Researcher: The target is a SpoIIAA-like protein from Pontibacter.

Target sequence: MNAPEKKNAIILAAPITLQNPQGSEFISLSQKQDFLVAKWYGHITSEDVVQAAKAYLQLISATPCPKLLNDKSESTGEWEEANEFLEFEWVPAAVDAGLCCMAHVYSQNMLSSSSEYELFMRAAPQLQMANFTELAPAEEWLAGVRPYR

Starting minibinder sequence: SFSEEEEEMLLSIQEAQREAAAAPNPAESEARAEILRELAEKAPPRLRELIERILEQIERLNRQ

Computed backbone of the complex, before any changes:
């Protein structure tokens, strides 16, 4: 007889999507194993980033999750105007709510964007952040990362 | 807003942090910290400050 398998806690029972003012879905929030997944679609504005960041924060404030996979690989846009909010409001609140480890997946074109370097500069001191161009390495990193408290 | 040299340094910083966070033991984590200390000696002030904060993360991680 096998020992009972330990299951991952349910943080989000069903995916959540958000729509921009034009009615288009721009992000899906879901759970995979022990981490949350934010997947972005279409052309993303700074306002979209702020809206999604607040929704994510409400989710983890209710049910803490230390790991986030932030998949931007199929989206476009420049959102430098959100960086101040992310650095000074969102990241501290998310860390207080239990976020410790965040993987970003973005397209090769986005890697050359100064917005992604600026976000790393602002967020990395407060939490463990890692950038990737492929989903599988990002998931592998999240599985192996050591959360600190 | 970043020069080519600064972007190359940022990539090295990111790689070292990523590997330290998932390092299987403190010796591998410390190897990444040494890379960061060498980079800090050449870094402009804002990148040096970033490296110093990351080194504090690694130290904290290795103490738990």
């Amino acid at each position: 007889m096998n020992a009972p398998e330990k299951k991952n806690a349910i943080i989000l029972a069903a995916p959540i999507t958000l729509q921009n003012p034009q009615g288009s879905e721009f992000i899906s929030l879901s759970q995979k194993q022990d981490f949350l997944v934010a997947k972005w679609y279409g052309h993303i504005t700074s306002e979209d980033v702020v809206q999604a960041a607040k929704a994510y924060l409400q989710l983890i404030s209710a049910t803490p999750c230390p790991k986030l996979l932030n998949d931007k690989s199929e989206s476009t846009g420049e959102w430098e105007e959100a960086n101040e909010f992310l650095e000074f409001e969102w990241v501290p609140a998310a860390v207080d709510a239990g976020l410790c480890c965040m993987a970003h997946v973005y397209s090769q074109n986005m890697l050359s964007s100064s917005s992604e370097y600026e976000l790393f500069m602002r967020a990395a001191p407060q939490l463990q952040m890692a950038n990737f161009t492929e989903l599988a390495p990002a998931e592998e990193w999240l599985a192996g990362v050591r959360p600190y408290r | 807003s970043f020069s080519e040299e600064e972007e190359e340094m940022l990539l090295s910083i990111q790689e070292a942090q990523r590997e330290a966070a998932a390092a299987p033991n403190p010796a591998e984590s410390e190897a990444r910290a040494e890379i960061l200390r060498e980079l800090a000696e050449k870094a402009p002030p804002r990148l040096r400050e970033l490296i110093e904060r990351i080194l504090e993360q690694i130290e904290r991680l290795n103490r738990q």

Modeller: Every structure and binding outcome here is a computed prediction, not a measurement.

Researcher: Leu50, in the binder's third helix, rests against the target's Met121 and Pro125. Is Leu50Gln beneficial, detrimental or neutral?

Modeller: Detrimental, by prediction. The variant has no reliable bound arrangement, so its contacts are unknown. Methionine and proline offer a nonpolar surface, which probably suits leucine better than a polar amide. Leu50 stays.

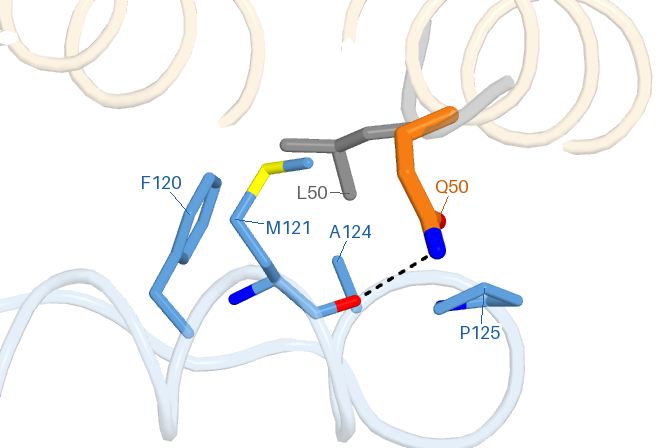
Leu50Gln beside target Phe120, Met121, Ala124 and Pro125, with the old side chain gray, the new one orange and target residues blue. Dashes in these pictures mark polar contacts in a single prediction; the text goes by what most predictions agree on, which may be fewer bonds.

Researcher: One turn along, binder Arg53 lies against target Pro125. Does the design bind better with Arg53Val?

Modeller: No, it is predicted to bind worse, and its placement becomes uncertain. Valine may be too short to reach the proline as arginine's long chain does, and it is less favorable in a helix. The starting design remains the best design so far.

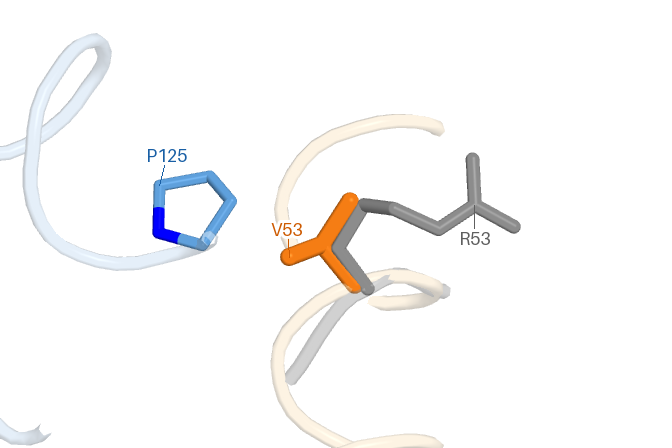
Arg53Val near target Pro125, with the variant laid onto the earlier design's pose.

Researcher: Ala21, in the binder's first helix, touches target Trp141 and shares a backbone-to-backbone hydrogen bond with target Arg146. Is Ala21Gly neutral for binding?

Modeller: No, it is predicted to be highly beneficial, and it is carried forward. Glycine gives up the Trp141 contact but keeps the hydrogen bond. The contacts alone don't explain the gain, though removing the methyl group may let the backbones settle together more comfortably.

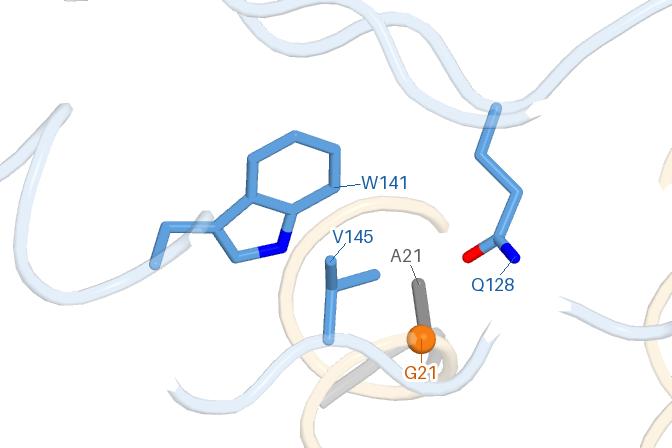
Ala21Gly with target Gln128, Trp141 and Val145.

Researcher: In that design, first-helix Gln14 leans on target Phe120. Would Gln14Met compromise the binder's hold?

Modeller: Yes, the predicted hold weakens, so Gln14 stays. Methionine touches target Tyr117, Phe120 and Asn131. Elsewhere, binder Arg18 gains a hydrogen bond to the target's Asn131 backbone, binder Asn62 gains one to target Arg146, and binder Ile54 meets Phe120. These added contacts don't explain the decline; perhaps a polar amide is better suited beside Asn131.

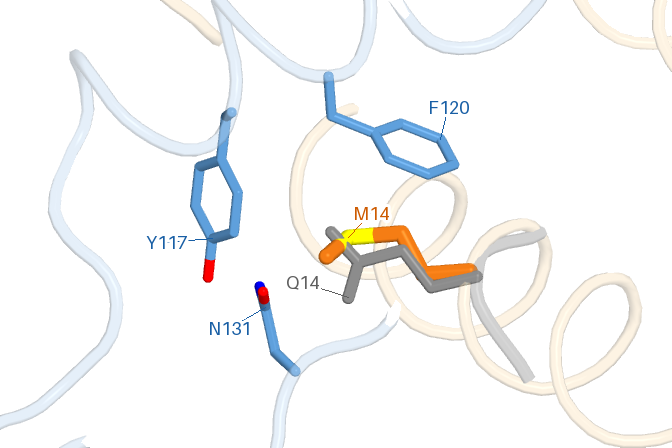
Gln14Met with target Tyr117, Phe120 and Asn131.

Researcher: Binder Gln57, in the third helix, hydrogen-bonds to the target backbone at Ala124 and Pro125. Which label fits Gln57Thr: beneficial, detrimental or neutral?

Modeller: Strongly detrimental in the prediction. Threonine keeps the Pro125 bond and touches target Tyr148, but loses the Ala124 bond. Binder Gln17 and Ile54 pick up contacts with Ala124, while binder Arg60 leaves Tyr148 and binder Gln64 loses its bond to the target's Arg149 backbone. Threonine is probably too short to span this stretch of backbone.

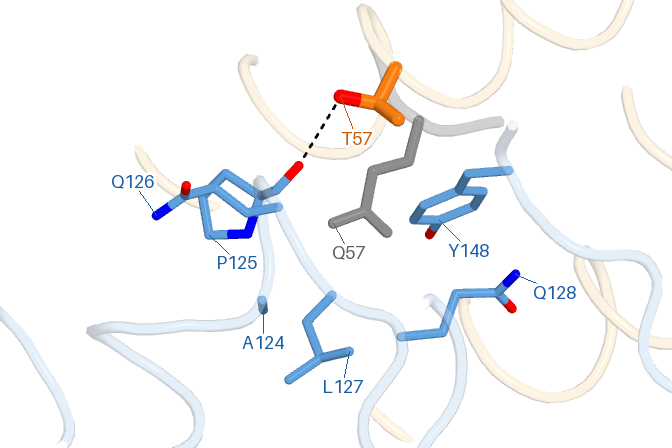
Gln57Thr with target Ala124 through Gln128 and Tyr148.

Researcher: Leu10, in the binder's first helix, nestles against target Tyr117 and Met121. Is binding better with Leu10Gln?

Modeller: No, it is expected to be far worse, and no convincing complex emerges. Burying an amide against an aromatic ring and a methionine probably costs hydrogen bonds to water while giving little in return.

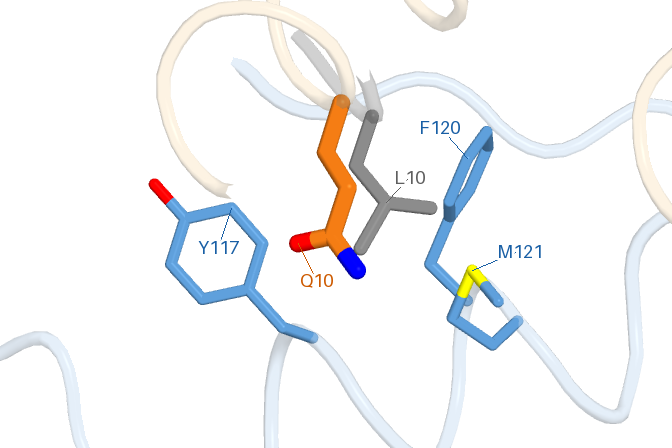
Leu10Gln with target Tyr117, Phe120 and Met121.

Researcher: Binder Gly21 has its backbone hydrogen bond with target Arg146. Is Gly21Gln a neutral change?

Modeller: No, it is predicted to be very detrimental. Glutamine reaches target Gln128 and Trp141, but the backbone bond disappears. Binder Gln14 gains contact with target Asn131, and binder Ile13 leaves target Phe120. Since glycine also outperforms alanine, a side chain here probably obstructs a close approach.

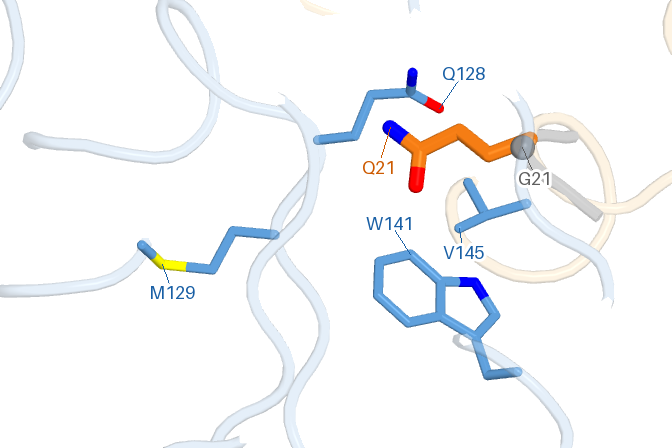
Gly21Gln with target Gln128, Met129, Trp141 and Val145.

Researcher: In the third helix of the best design so far, Leu50 touches target Phe120, Met121 and Pro125, and Leu61 touches target Arg146 and Tyr148. Would Leu50Met together with Leu61Met compromise the hold?

Modeller: Yes, severely, according to the prediction. Met61 keeps the same partners, but Met50 loses Pro125. Binder Leu10 also loses target Met121, and binder Gln64 its bond to the target's Arg149 backbone. Flexible methionine may fit less snugly than branched leucine, though neither edit can be blamed individually.

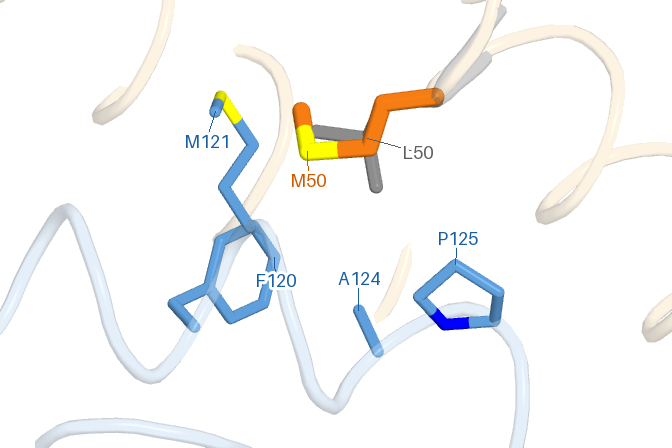
Leu50Met with target Phe120, Met121, Ala124 and Pro125.

Researcher: Ala22, in the binder's first helix, only grazes target Trp141, Gly144 and Val145. Would you call Ala22Ser beneficial, detrimental or neutral?

Modeller: Detrimental, as modelled. Serine makes the same glancing contacts and adds no hydrogen bond to the target, while distant binder Gln64 loses its bond to the target's Arg149 backbone. The local contacts offer no explanation, but serine's weaker preference for helices may contribute.

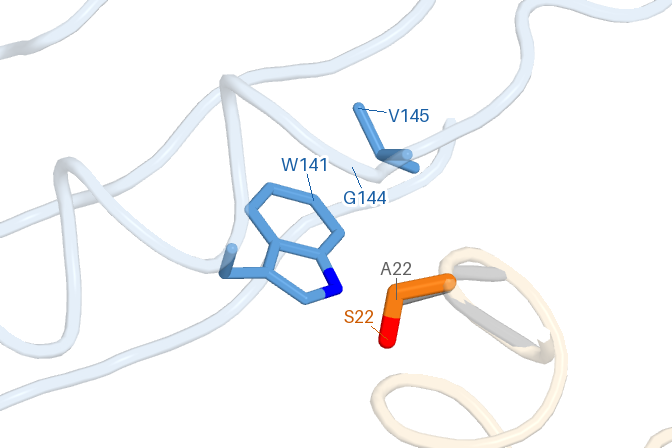
Ala22Ser with target Trp141, Gly144 and Val145.

Researcher: Back at binder Leu10, which sits against target Tyr117 and Met121, does Leu10Gly improve binding?

Modeller: No, predicted binding is far worse, with no dependable placement of the binder. Glycine removes the side chain and may loosen the helix. Together with the glutamine result, this suggests that the position needs nonpolar bulk.

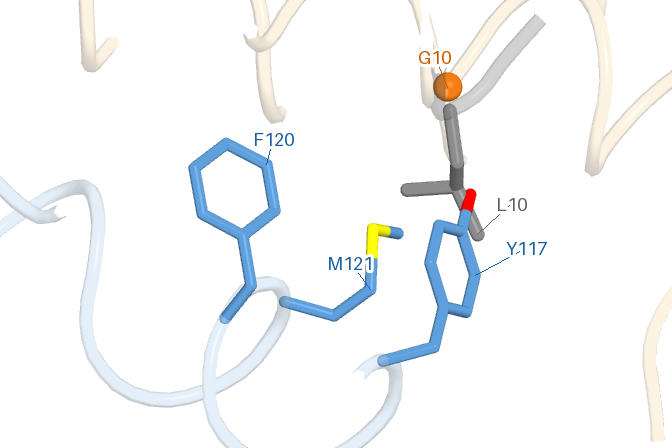
Leu10Gly with target Tyr117, Phe120 and Met121.

Researcher: Binder Gly21 bonds to the target backbone at Arg146, and binder Gln57 does so at Ala124 and Pro125. Is combining Gly21Glu and Gln57Tyr neutral?

Modeller: No, the pair is predicted to be highly detrimental, and the binding arrangement is unresolved. Glutamate may crowd position 21, as glutamine seems to, and a rigid tyrosine ring may be poorly placed to bond with the backbone. Their effects can't be separated here.

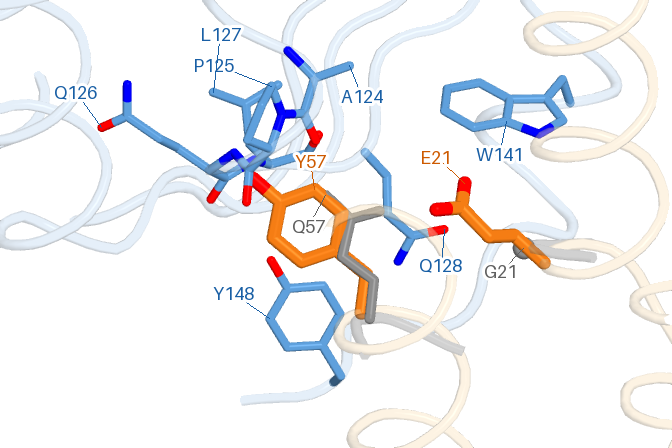
Gln57Tyr and Gly21Glu with target Ala124 through Gln128, Trp141 and Tyr148, the variant laid onto the earlier design's pose.

Researcher: Gln14 and Gln17, in the binder's first helix, both touch target Phe120. Would Gln14Val with Gln17Leu weaken the hold?

Modeller: Yes, a much weaker hold is predicted, with no trustworthy complex to inspect. Nonpolar residues might seem natural beside phenylalanine, but polar target groups also lie nearby, and these side chains cannot hydrogen-bond to them. That may be the cost, and either edit or both could be responsible.

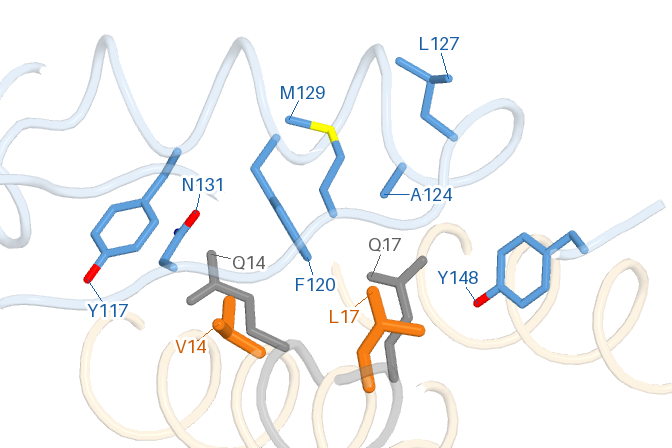
Gln17Leu and Gln14Val with target residues including Tyr117, Phe120, Met129 and Asn131.

Researcher: On the same binder helix, Leu11 just brushes target Tyr117, while Gln17 rests on target Phe120. Is Leu11Glu plus Gln17Asn beneficial, detrimental or neutral?

Modeller: Beneficial, by prediction, so both join Ala21Gly in the best design so far. Glu11 lies against Tyr117 and hydrogen-bonds to it, Asn17 bonds to the backbone of target Met129, and binder Ile54 gains contact with Phe120. A carboxylate suits tyrosine's hydroxyl, and a short amide suits an exposed strand backbone. Either could account for the gain.

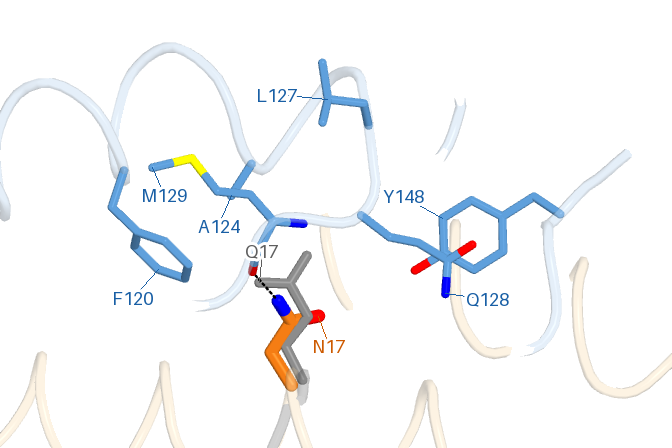
Gln17Asn with target Phe120, Ala124, Leu127, Gln128, Met129 and Tyr148.

Researcher: Ala23, in the loop after the binder's first helix, hydrogen-bonds through its backbone to target Arg146. Does the design bind better with Ala23Leu?

Modeller: No, computed binding is worse. The backbone bond persists, and leucine adds no contact of its own. Elsewhere, binder Arg46 forms a salt bridge with target Glu118 but also nears the like charge of target Arg122. That repulsion, or an exposed greasy side chain, might explain the decline.

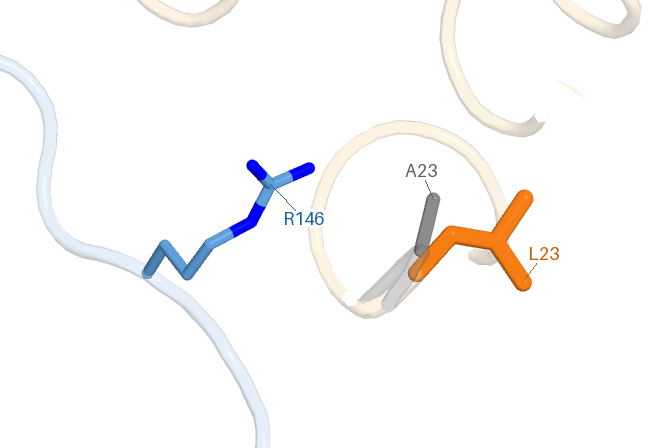
Ala23Leu with target Arg146.

Researcher: Binder Ala20, late in the first helix, makes only faint contact with target Arg146. Is Ala20Asp neutral for binding?

Modeller: No, it is predicted to be very detrimental, and the binder has no well-defined position on the target. Although aspartate could in principle pair with arginine, it is a poor helix former and may disturb the close approach around binder Gly21. No contacts are available to confirm that.

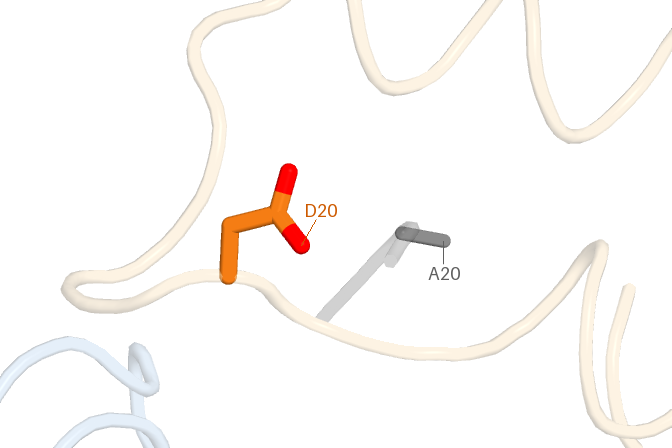
Ala20Asp, with the variant laid onto the earlier design's pose and no target residue close enough to be drawn.

Researcher: Arg18, in the binder's first helix, lies across target Ala130, Phe132 and Trp141, and its backbone hydrogen-bonds to Trp141. Would Arg18His compromise the hold?

Modeller: Yes, the modelled hold weakens greatly. Histidine touches the same residues, but the Trp141 bond is gone. So are the hydrogen bonds from binder Glu11 to target Tyr117 and from binder Gly21 to target Arg146, along with binder Leu10's contact with target Met121. Replacing a long, flexible chain with a compact ring probably shifts how the whole helix sits.

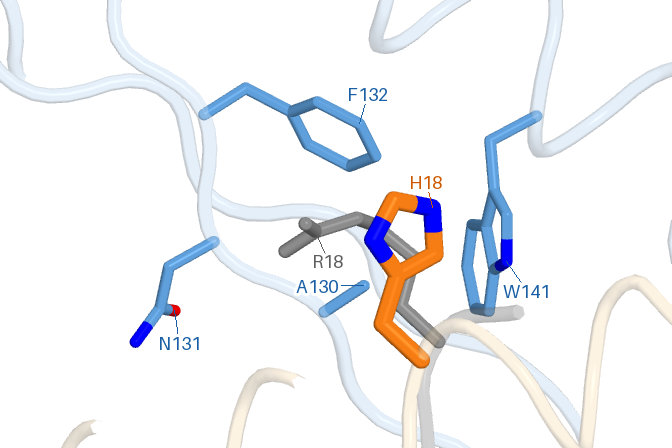
Arg18His with target Ala130, Asn131, Phe132 and Trp141.

Researcher: Binder Glu7, early in the first helix, rests against target Tyr117. How would you label Glu7Asn: beneficial, detrimental or neutral?

Modeller: Strongly detrimental in the prediction. Asparagine still touches Tyr117, so the contacts don't account for the drop. Losing the negative charge, or glutamate's greater preference for helices, could matter. Glu7 stays.

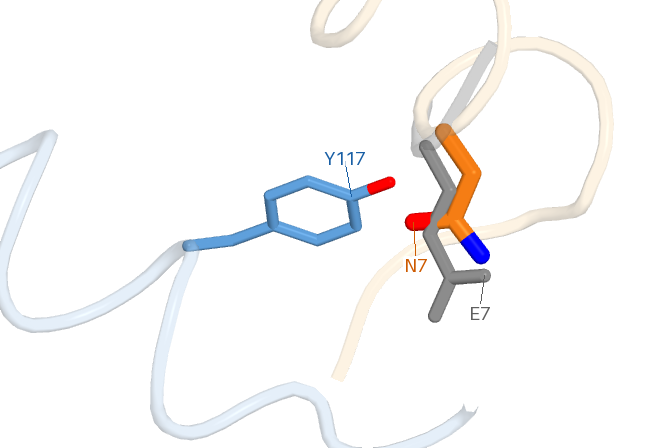
Glu7Asn with target Tyr117.

Researcher: In the best design so far, binder Gln57 bonds to the target backbone at Ala124 and Pro125, and touches target Pro125 and Tyr148. Is binding better with Gln57Arg?

Modeller: Yes, it is predicted to be better, and the edit is kept. Arginine bonds to the target backbone at Ala124 and Leu127 and stretches along Pro125, Gln126, Leu127 and Gln128. Binder Asn17 gains contact with target Phe120, and binder Ile54 with Ala124. Meanwhile, binder Gly21 loses its bond with target Arg146, and binder Arg46 leaves target Met121. Reach and flexible hydrogen-bond donation probably outweigh those losses, consistent with short threonine faring badly.

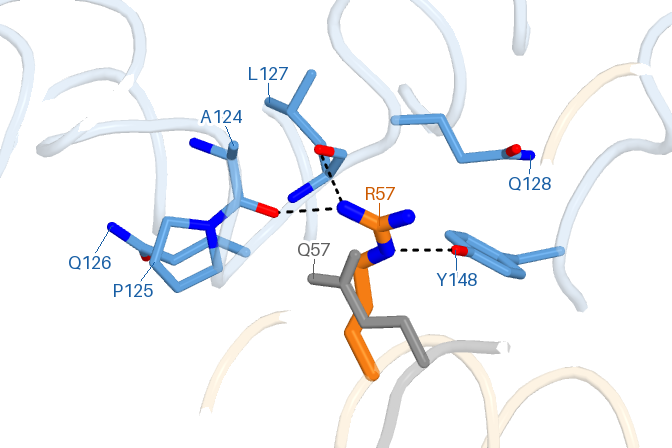
Gln57Arg with target Ala124 through Gln128 and Tyr148.

Researcher: Which design is best overall?

Modeller: The one carrying Leu11Glu, Gln17Asn, Ala21Gly and Gln57Arg. It is predicted to bind far better than the starting design, and its interface is modelled with confidence.

Final sequence: SFSEEEEEMLESIQEANREAGAAPNPAESEARAEILRELAEKAPPRLRELIERILERIERLNRQ

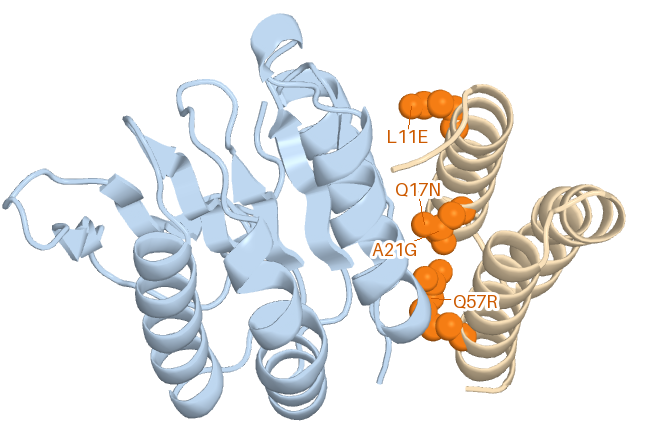
The whole final complex, with the target pale blue, the binder pale orange and side chains that differ from the start as orange spheres.

Researcher: What does this target want from a binder?

Modeller: The predictions favor nonpolar contact from the binder's first and third helices over target Tyr117, Phe120, Met121 and Pro125. Binder Leu10 and Leu50 appear central, supported by Phe2, Ile13, Leu47 and Ile54. Long side chains are favored nearby: binder Arg18 across target Ala130, Phe132 and Trp141, binder Arg53 on target Pro125, and binder Arg57 donating hydrogen bonds to the target backbone at Ala124 and Leu127.

They also favor well-placed polar groups, with binder Glu7 and Glu11 at target Tyr117, binder Gln14 at target Asn131, and binder Asn17 at the target's Met129 backbone. Glu11 and Asn17 are supported only as a pair, and Glu11 sits near the like charge of target Glu116. Where the binder's first helix ends, small residues do best: glycine at 21 and alanine at 20, 22 and 23.

The predictions argue against polar replacements for binder Leu10 or Leu50, shorter side chains at 7, 10, 18, 53 or 57, and added bulk at 20 through 23. Extra contacts alone do not ensure better predicted binding, as methionine at 14 shows.